The target is an Activator of Hsp90 ATPase 1 family protein from Mycobacteriales.

Target sequence: MFEIERDRTAVELDMFMAASPETVWRALTEPDLMERWCARPVGLRAQVGSTFILEIPSDPPGEVSCEVVTADPARRFTHSYTDLRAARPMRWMVDFTLVPEGTGTRVLLVFSGFDIDDRQQAFARNAVERGWSRTLFPRLGAVVADLAG

Starting antibody Fv, numbered sequentially along each chain: VH: DVQLQESGPSLVKPSQTLSLTCSVTGDSITRGAWSWIRKFPGNRLEYMGYVDGEGFTYYNPSLKSRISITRDTSKNQYYLDLNSVTTEDTATYYCANDKGEYWGQGTLVTVSA VL: DIVLTQSPATLSVTPGNSVSLSCRASQSVRDYLHWYQQKSHESPRLLIKAANERLSGIPSRFSGSGSGTDFTLSINSVETEDFGMYFCQQTYDEPVTFGGGTKLEIK

The two are predicted to dock like this:
């Protein structure tokens, strides 16, 4: 894992995965696979302009609306991230970039758009960083590894 | 030259609402976020919450059912209301900008029958 | 809640000597740890933000260090105006919390 640059308005993480970019793409975009590392998506399609809903298992449960912004197969998947339960309307962006590296893929995640002058968004930025680094990214890696063989 | 000053009653009876005013000079409360903090006997500090320049609020979950922070931008003042107080709410109350750079002088509020 | 434990509770020092004050967090707060001074009958005064960033106007004898769970406020050559309470605060995760304080007093 690279040393994270300090940008309080975004979370930037990366992970090497011993699998092709096409295999990583499947794990990011197929509903049955996403359910294994993140949450059950409703309506997920990897097409620009498509929307889907994520139901986040938290207390209280989260409900997130997402719109696909970039869907470049095996290269880049970008979508919006709007917490439907937040008192203040806010829209974050999730950006996966897939970079071939040796016989595998370096997966770059940028989760951005946090307004850190809003205390709740500053807390959310930190919670997103913890959740991805400790749990979601390792789980995505495990799903990708299982697919590769 | 930013200055904050708390005002309000120093004695409140149990079950009443504690109401305080913070008057701000040298900056507009429409910028940034403006908070309330209290210090209990025994030097325990508790962050209570804020109101920001757009009027959105954040409250410490331990107080969520009892606290309201509001503002009047024409007076450049913001307010604390704490409902249903008990003797455990006896503390020195401070207003401050949320970054902690500027604080009022504090006002002791005693809750007693 | 993230608990901040400050030690020692009281630190007696002769002016001119150097001291270190400890703040330990119950879980990582990265560098979202801030130091305040509060003298008798005064409001808290922010000294150090983000673990090691001294605010403008704060004497250079104050410095902060640490990250994650273990933090230190150092005062080189304590002066008579430095006596009072020192608090750490974390703003990493909800709710914002403060440590219990260290009283710096004259020996």

All structures and binding outcomes described here are computational predictions, and none has been measured.

## Variant 1: two tyrosines

The variant with heavy-chain Y50W and light-chain Y32N is predicted to bind more weakly than the incumbent, the best design so far, which at this point is the starting antibody.

Y50 hydrogen-bonds to target D118 and the backbone of target R119, whereas tryptophan only packs against R119. Y32 lies against target R8 and N126 and hydrogen-bonds to the latter, while asparagine merely grazes N126. The pose shifts, and heavy-chain Y58 loses its packing against target R119 and Q120. Either substitution could be responsible.

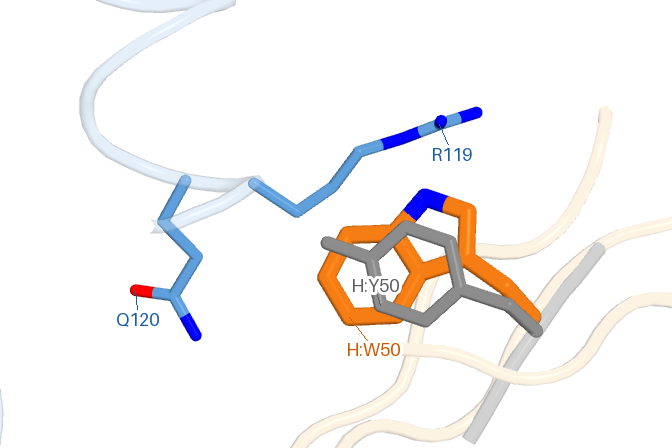
Heavy-chain Y50W near target R119 and Q120, with the old binder laid onto the new pose, the old side chain gray, the new one orange and target residues blue. These views use one predicted model apiece and draw its polar contacts as dashes; some don't hold up in repeat predictions, and the text doesn't count them.

## Variant 2: exchanging basic residues

With light-chain R30K and K49R, predicted affinity increases relative to the incumbent.

Lysine at 30, like arginine, forms a salt bridge with target E129 while sitting near the like charge of target R125. Framework position 49 makes no steady target contact with either side chain. The contacts do not explain the gain, but both substitutions are carried forward.

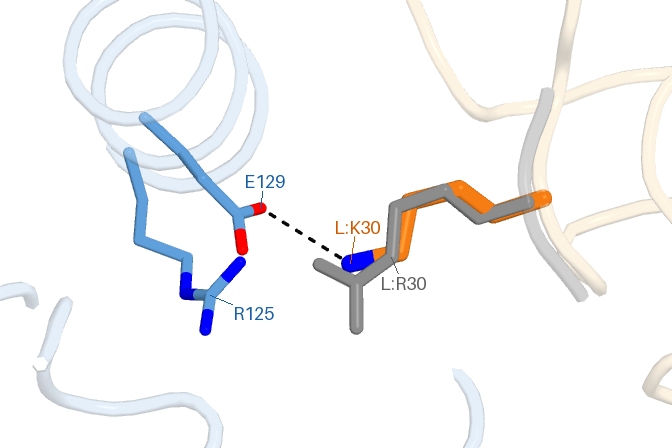
Light-chain R30K beside target R125 and E129.

## Variant 3: light-chain 92 and 93

Light-chain Y92R and D93E come next, and computed affinity worsens sharply.

In the incumbent's CDR-L3, Y92 packs against and hydrogen-bonds to target N126 and R130, and D93 forms a salt bridge with R130. The variant cannot be placed reliably on the target, so its contacts are unknown. An arginine beside R130 is plausibly repelled, although the longer acid may also contribute.

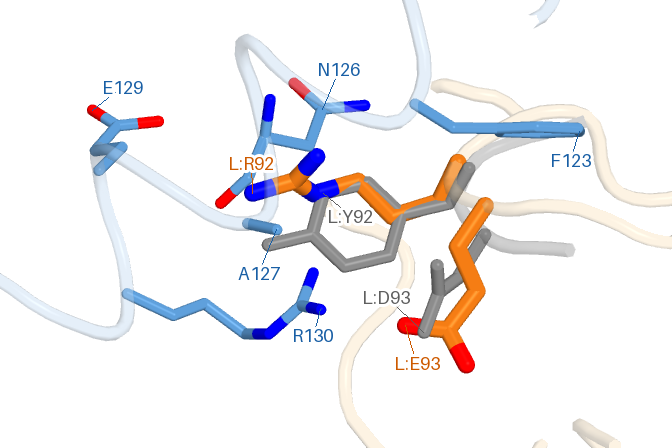
Light-chain Y92R and D93E, laid onto the earlier design's pose, with target F123, N126, A127, E129 and R130.

## Variant 4: light-chain 30

The light-chain K30S variant is predicted to be a stronger binder than the incumbent.

Serine makes no steady target contact, giving up the salt bridge to target E129 but also ending the close approach to target R125. Relief from that repulsion apparently outweighs the lost pairing. K30S is retained in the new incumbent.

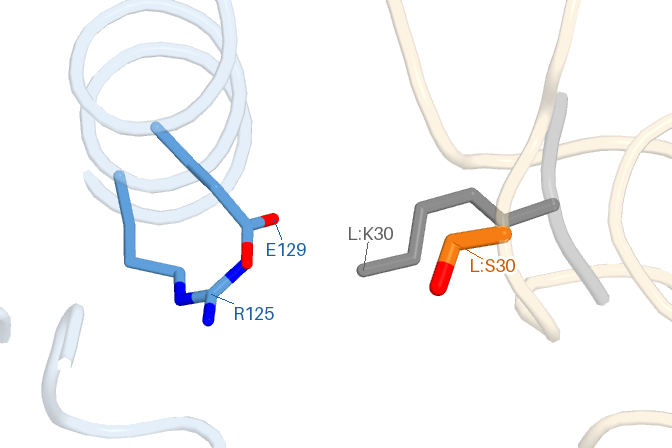
Light-chain K30S with target R125 and E129.

## Variant 5: light-chain 53 and 96

With light-chain E53D and V96L, modelled affinity decreases.

E53 in CDR-L2 forms a salt bridge with target R6, which the shorter aspartate does not maintain. V96 in CDR-L3 packs against target R119, and leucine reaches F123 as well. The lost pairing or the added bulk could account for the decline, and the incumbent stays.

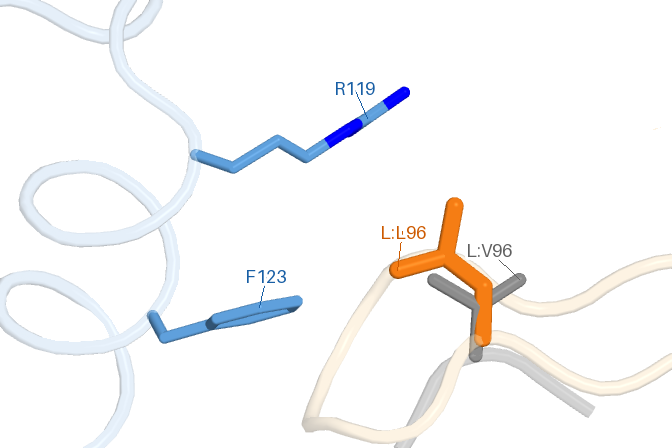
Light-chain V96L against target R119 and F123.

## Variant 6: light-chain 31 and 53

Light-chain D31N and E53T together leave predicted affinity much worse.

D31 in CDR-L1 forms salt bridges with target R6 and R8, and E53 also pairs with R6. Neither neutral replacement holds a steady contact. Leaving this basic patch without either acidic partner is the likely cost.

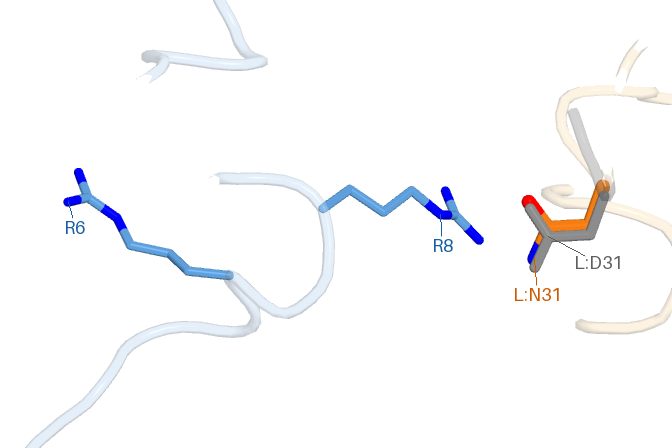
Light-chain D31N near target R6 and R8.

## Variant 7: light-chain 53 and 91

The variant with light-chain E53T and T91R is predicted to bind about as well as the incumbent, which remains in place.

T53 again loses the salt bridge to target R6. T91 in CDR-L3 only brushes target R119, F123 and N126, while arginine brings a like charge close to R119. Nearby contacts rearrange: heavy-chain Y47 gains a hydrogen bond to R119 as heavy-chain Y50 loses one. Such changes may offset the unfavorable charge. The result also suggests that E53 is dispensable and D31 mattered more in the previous variant.

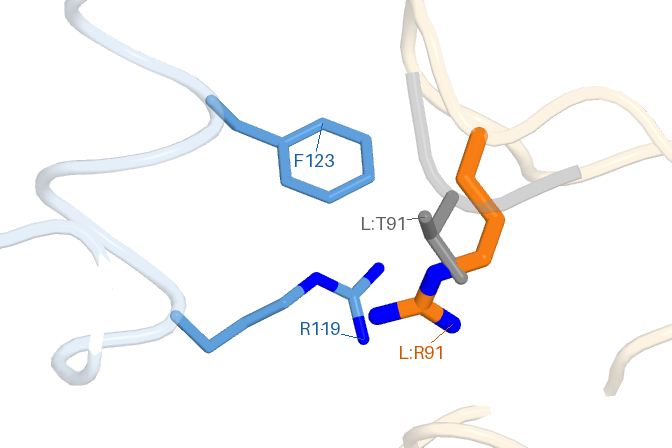
Light-chain T91R beside target R119 and F123.

## Variant 8: light-chain 93

With light-chain D93F alone, predicted affinity falls below the incumbent's.

Phenylalanine trades the salt bridge with target R130 for packing against it. Heavy-chain Y50 loses its backbone hydrogen bond to target R119, and heavy-chain Y58 comes away from R119 and Q120. New contacts, including a hydrogen bond from light-chain Y92 to target E129, apparently fail to compensate.

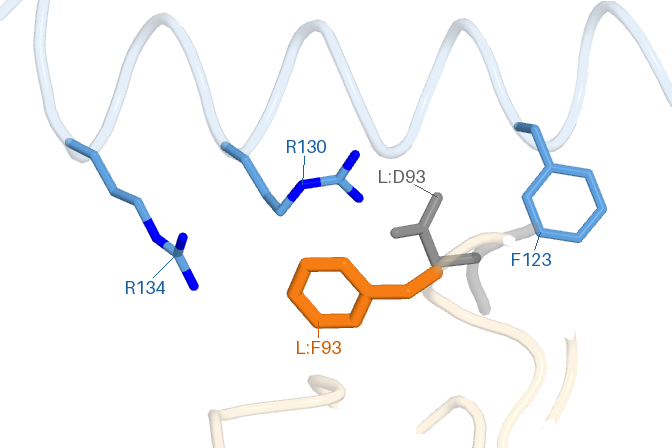
Light-chain D93F with target F123, R130 and R134.

## Variant 9: two heavy-chain aspartates

For heavy-chain D52N and D98E, computed affinity worsens.

D52 in CDR-H2 forms a salt bridge with target R88, which asparagine scarcely touches. In CDR-H3, glutamate at 98 preserves the salt bridge to target R119 and adds packing. The lost charge at 52 is the more obvious suspect, though the two substitutions are not tested separately.

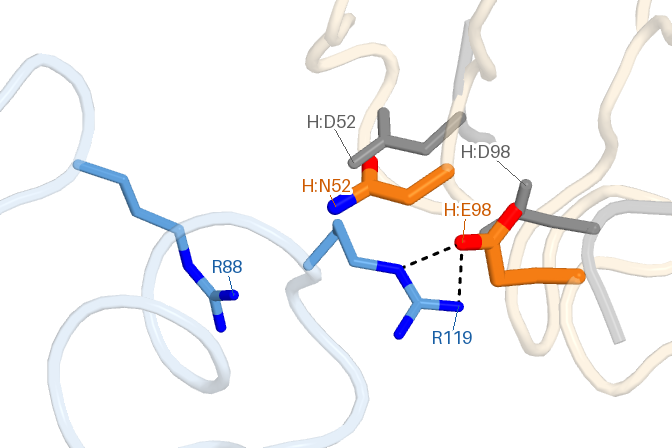
Heavy-chain D98E and D52N with target R88 and R119.

## Variant 10: heavy-chain 58

The heavy-chain Y58F variant is predicted to be a far weaker binder than the incumbent.

Y58 in CDR-H2 packs against target R119, Q120 and F123, whereas phenylalanine keeps only F123. The hydroxyl may help seat the ring against the polar residues, although no hydrogen bond from it is seen. The contacts only partly explain so large a loss.

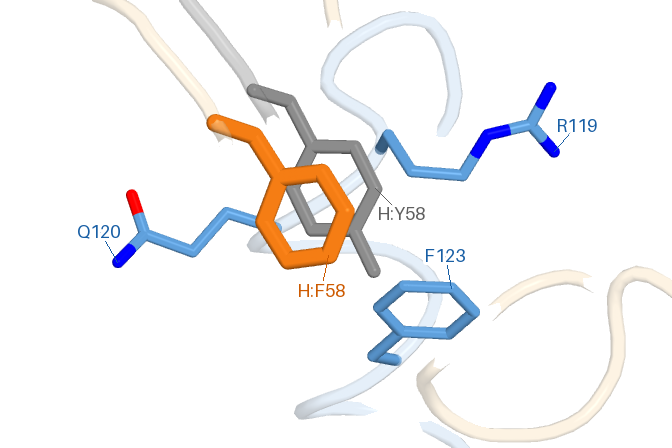
Heavy-chain Y58F against target R119, Q120 and F123.

## Variant 11: light-chain 53 and 94

With light-chain E53T and E94Y, expected affinity decreases greatly.

The salt bridge from position 53 to target R6 disappears, while tyrosine at 94 packs against target F123 as glutamate did. Despite some new heavy-chain contacts, Y50 loses its backbone hydrogen bond to target R119, and Y58 its packing against R119 and Q120. Since E53T was tolerated alongside T91R, suspicion falls on E94Y, which adds bulk and removes an acid facing a basic surface.

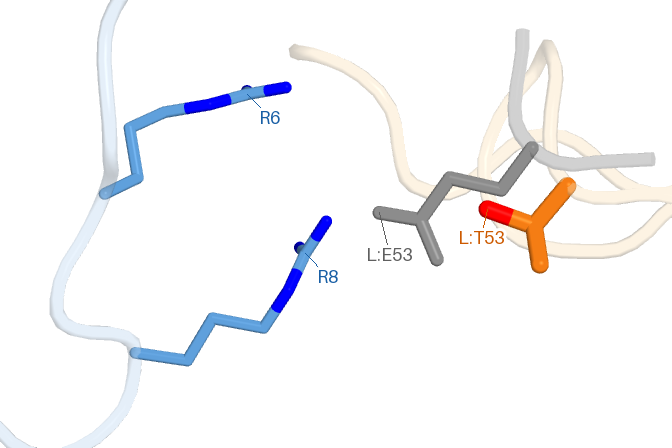
Light-chain E53T near target R6 and R8.

## Variant 12: light-chain 93 and 94

Light-chain D93Y and E94M together make predicted affinity far worse.

In the incumbent, D93 pairs with target R130 and E94 rests against target F123. The variant has no dependable pose. Removing two adjacent acids probably undermines the attraction to this arginine-rich site.

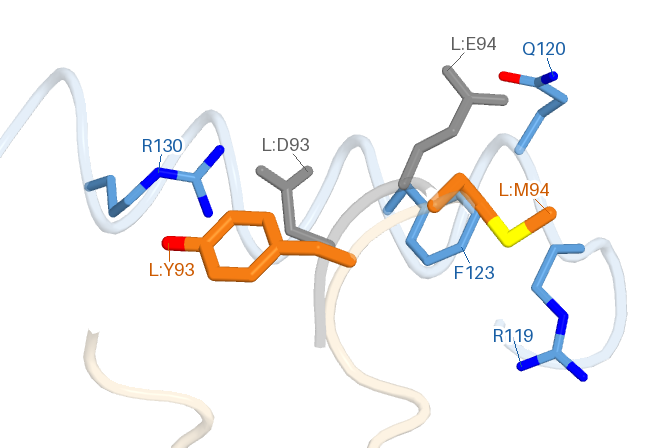
Light-chain E94M and D93Y, laid onto the earlier design's pose, with target R119, Q120, F123 and R130.

## Variant 13: heavy-chain 58 and light-chain 92

The variant with heavy-chain Y58L and light-chain Y92R is predicted to bind far more weakly than the incumbent.

It replaces one tyrosine covering target R119, Q120 and F123 and another covering N126 and R130. Again, no reliable pose emerges. Both positions have already featured in large losses, so either substitution may be enough.

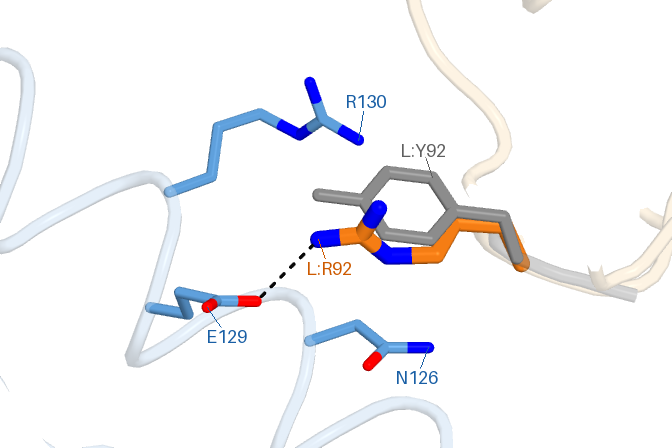
Light-chain Y92R near target N126, E129 and R130.

## Variant 14: light-chain 91 and 93

With light-chain T91D and D93F, predicted affinity increases, and the variant becomes the incumbent.

Aspartate turns the marginal contact at 91 into a salt bridge with target R119, while F93 again packs against target R130 in place of pairing with it. Heavy-chain Y47 gains packing and a hydrogen bond with R119, and light-chain Y32 hydrogen-bonds to target R125. Because D93F alone was unfavorable on the same incumbent, T91D accounts for the turnaround, probably through its new charge pair. Whether F93 helps once D91 is present remains untested.

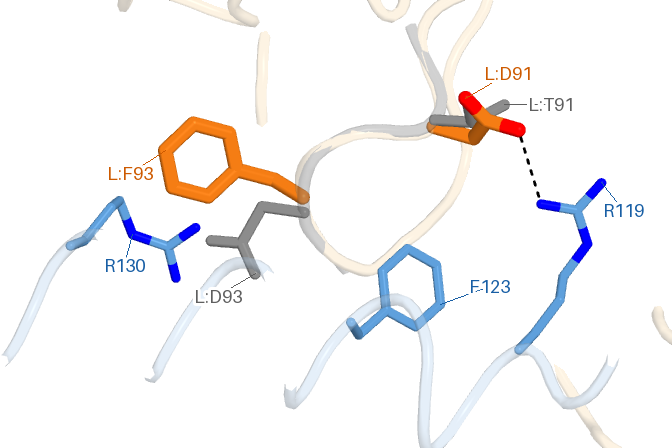
Light-chain T91D and D93F with target R119, F123 and R130.

## The resulting design

This last variant is the best overall, with a confidently modelled interface and predicted binding far better than at the start. It carries light-chain R30S (by way of lysine), K49R, T91D and D93F.

Final sequence: VH: DVQLQESGPSLVKPSQTLSLTCSVTGDSITRGAWSWIRKFPGNRLEYMGYVDGEGFTYYNPSLKSRISITRDTSKNQYYLDLNSVTTEDTATYYCANDKGEYWGQGTLVTVSA VL: DIVLTQSPATLSVTPGNSVSLSCRASQSVSDYLHWYQQKSHESPRLLIRAANERLSGIPSRFSGSGSGTDFTLSINSVETEDFGMYFCQQDYFEPVTFGGGTKLEIK

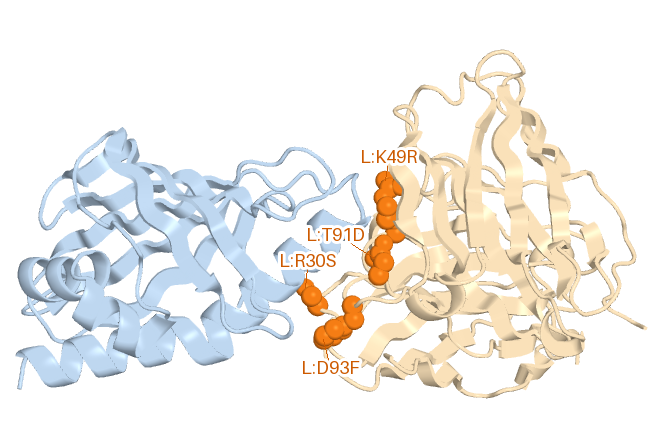
The final complex, with the target pale blue, the binder pale orange and side chains that differ from the start shown as orange spheres.

## What the target asks of a binder

The predictions favor acids and tyrosines arranged across an arginine-rich surface. Target R119 is the center, paired with heavy-chain D98 and light-chain D91 and enclosed by heavy-chain Y47, Y50 and Y58 and light-chain V96. Around it, they favor keeping heavy-chain D52 and E54 opposite target R88, light-chain D31 opposite R6 and R8, light-chain Y92 against N126 and R130, and light-chain E94 against F123. Heavy-chain 58 has the clearest requirement, since even phenylalanine cannot stand in for tyrosine.

Light-chain 30, near target R125, does better with a small neutral side chain than a basic one. The predictions argue against arginine at light-chain 92, neutralizing both acids that face target R6, and stripping acids from CDR-L3 without supplying another that finds an arginine partner.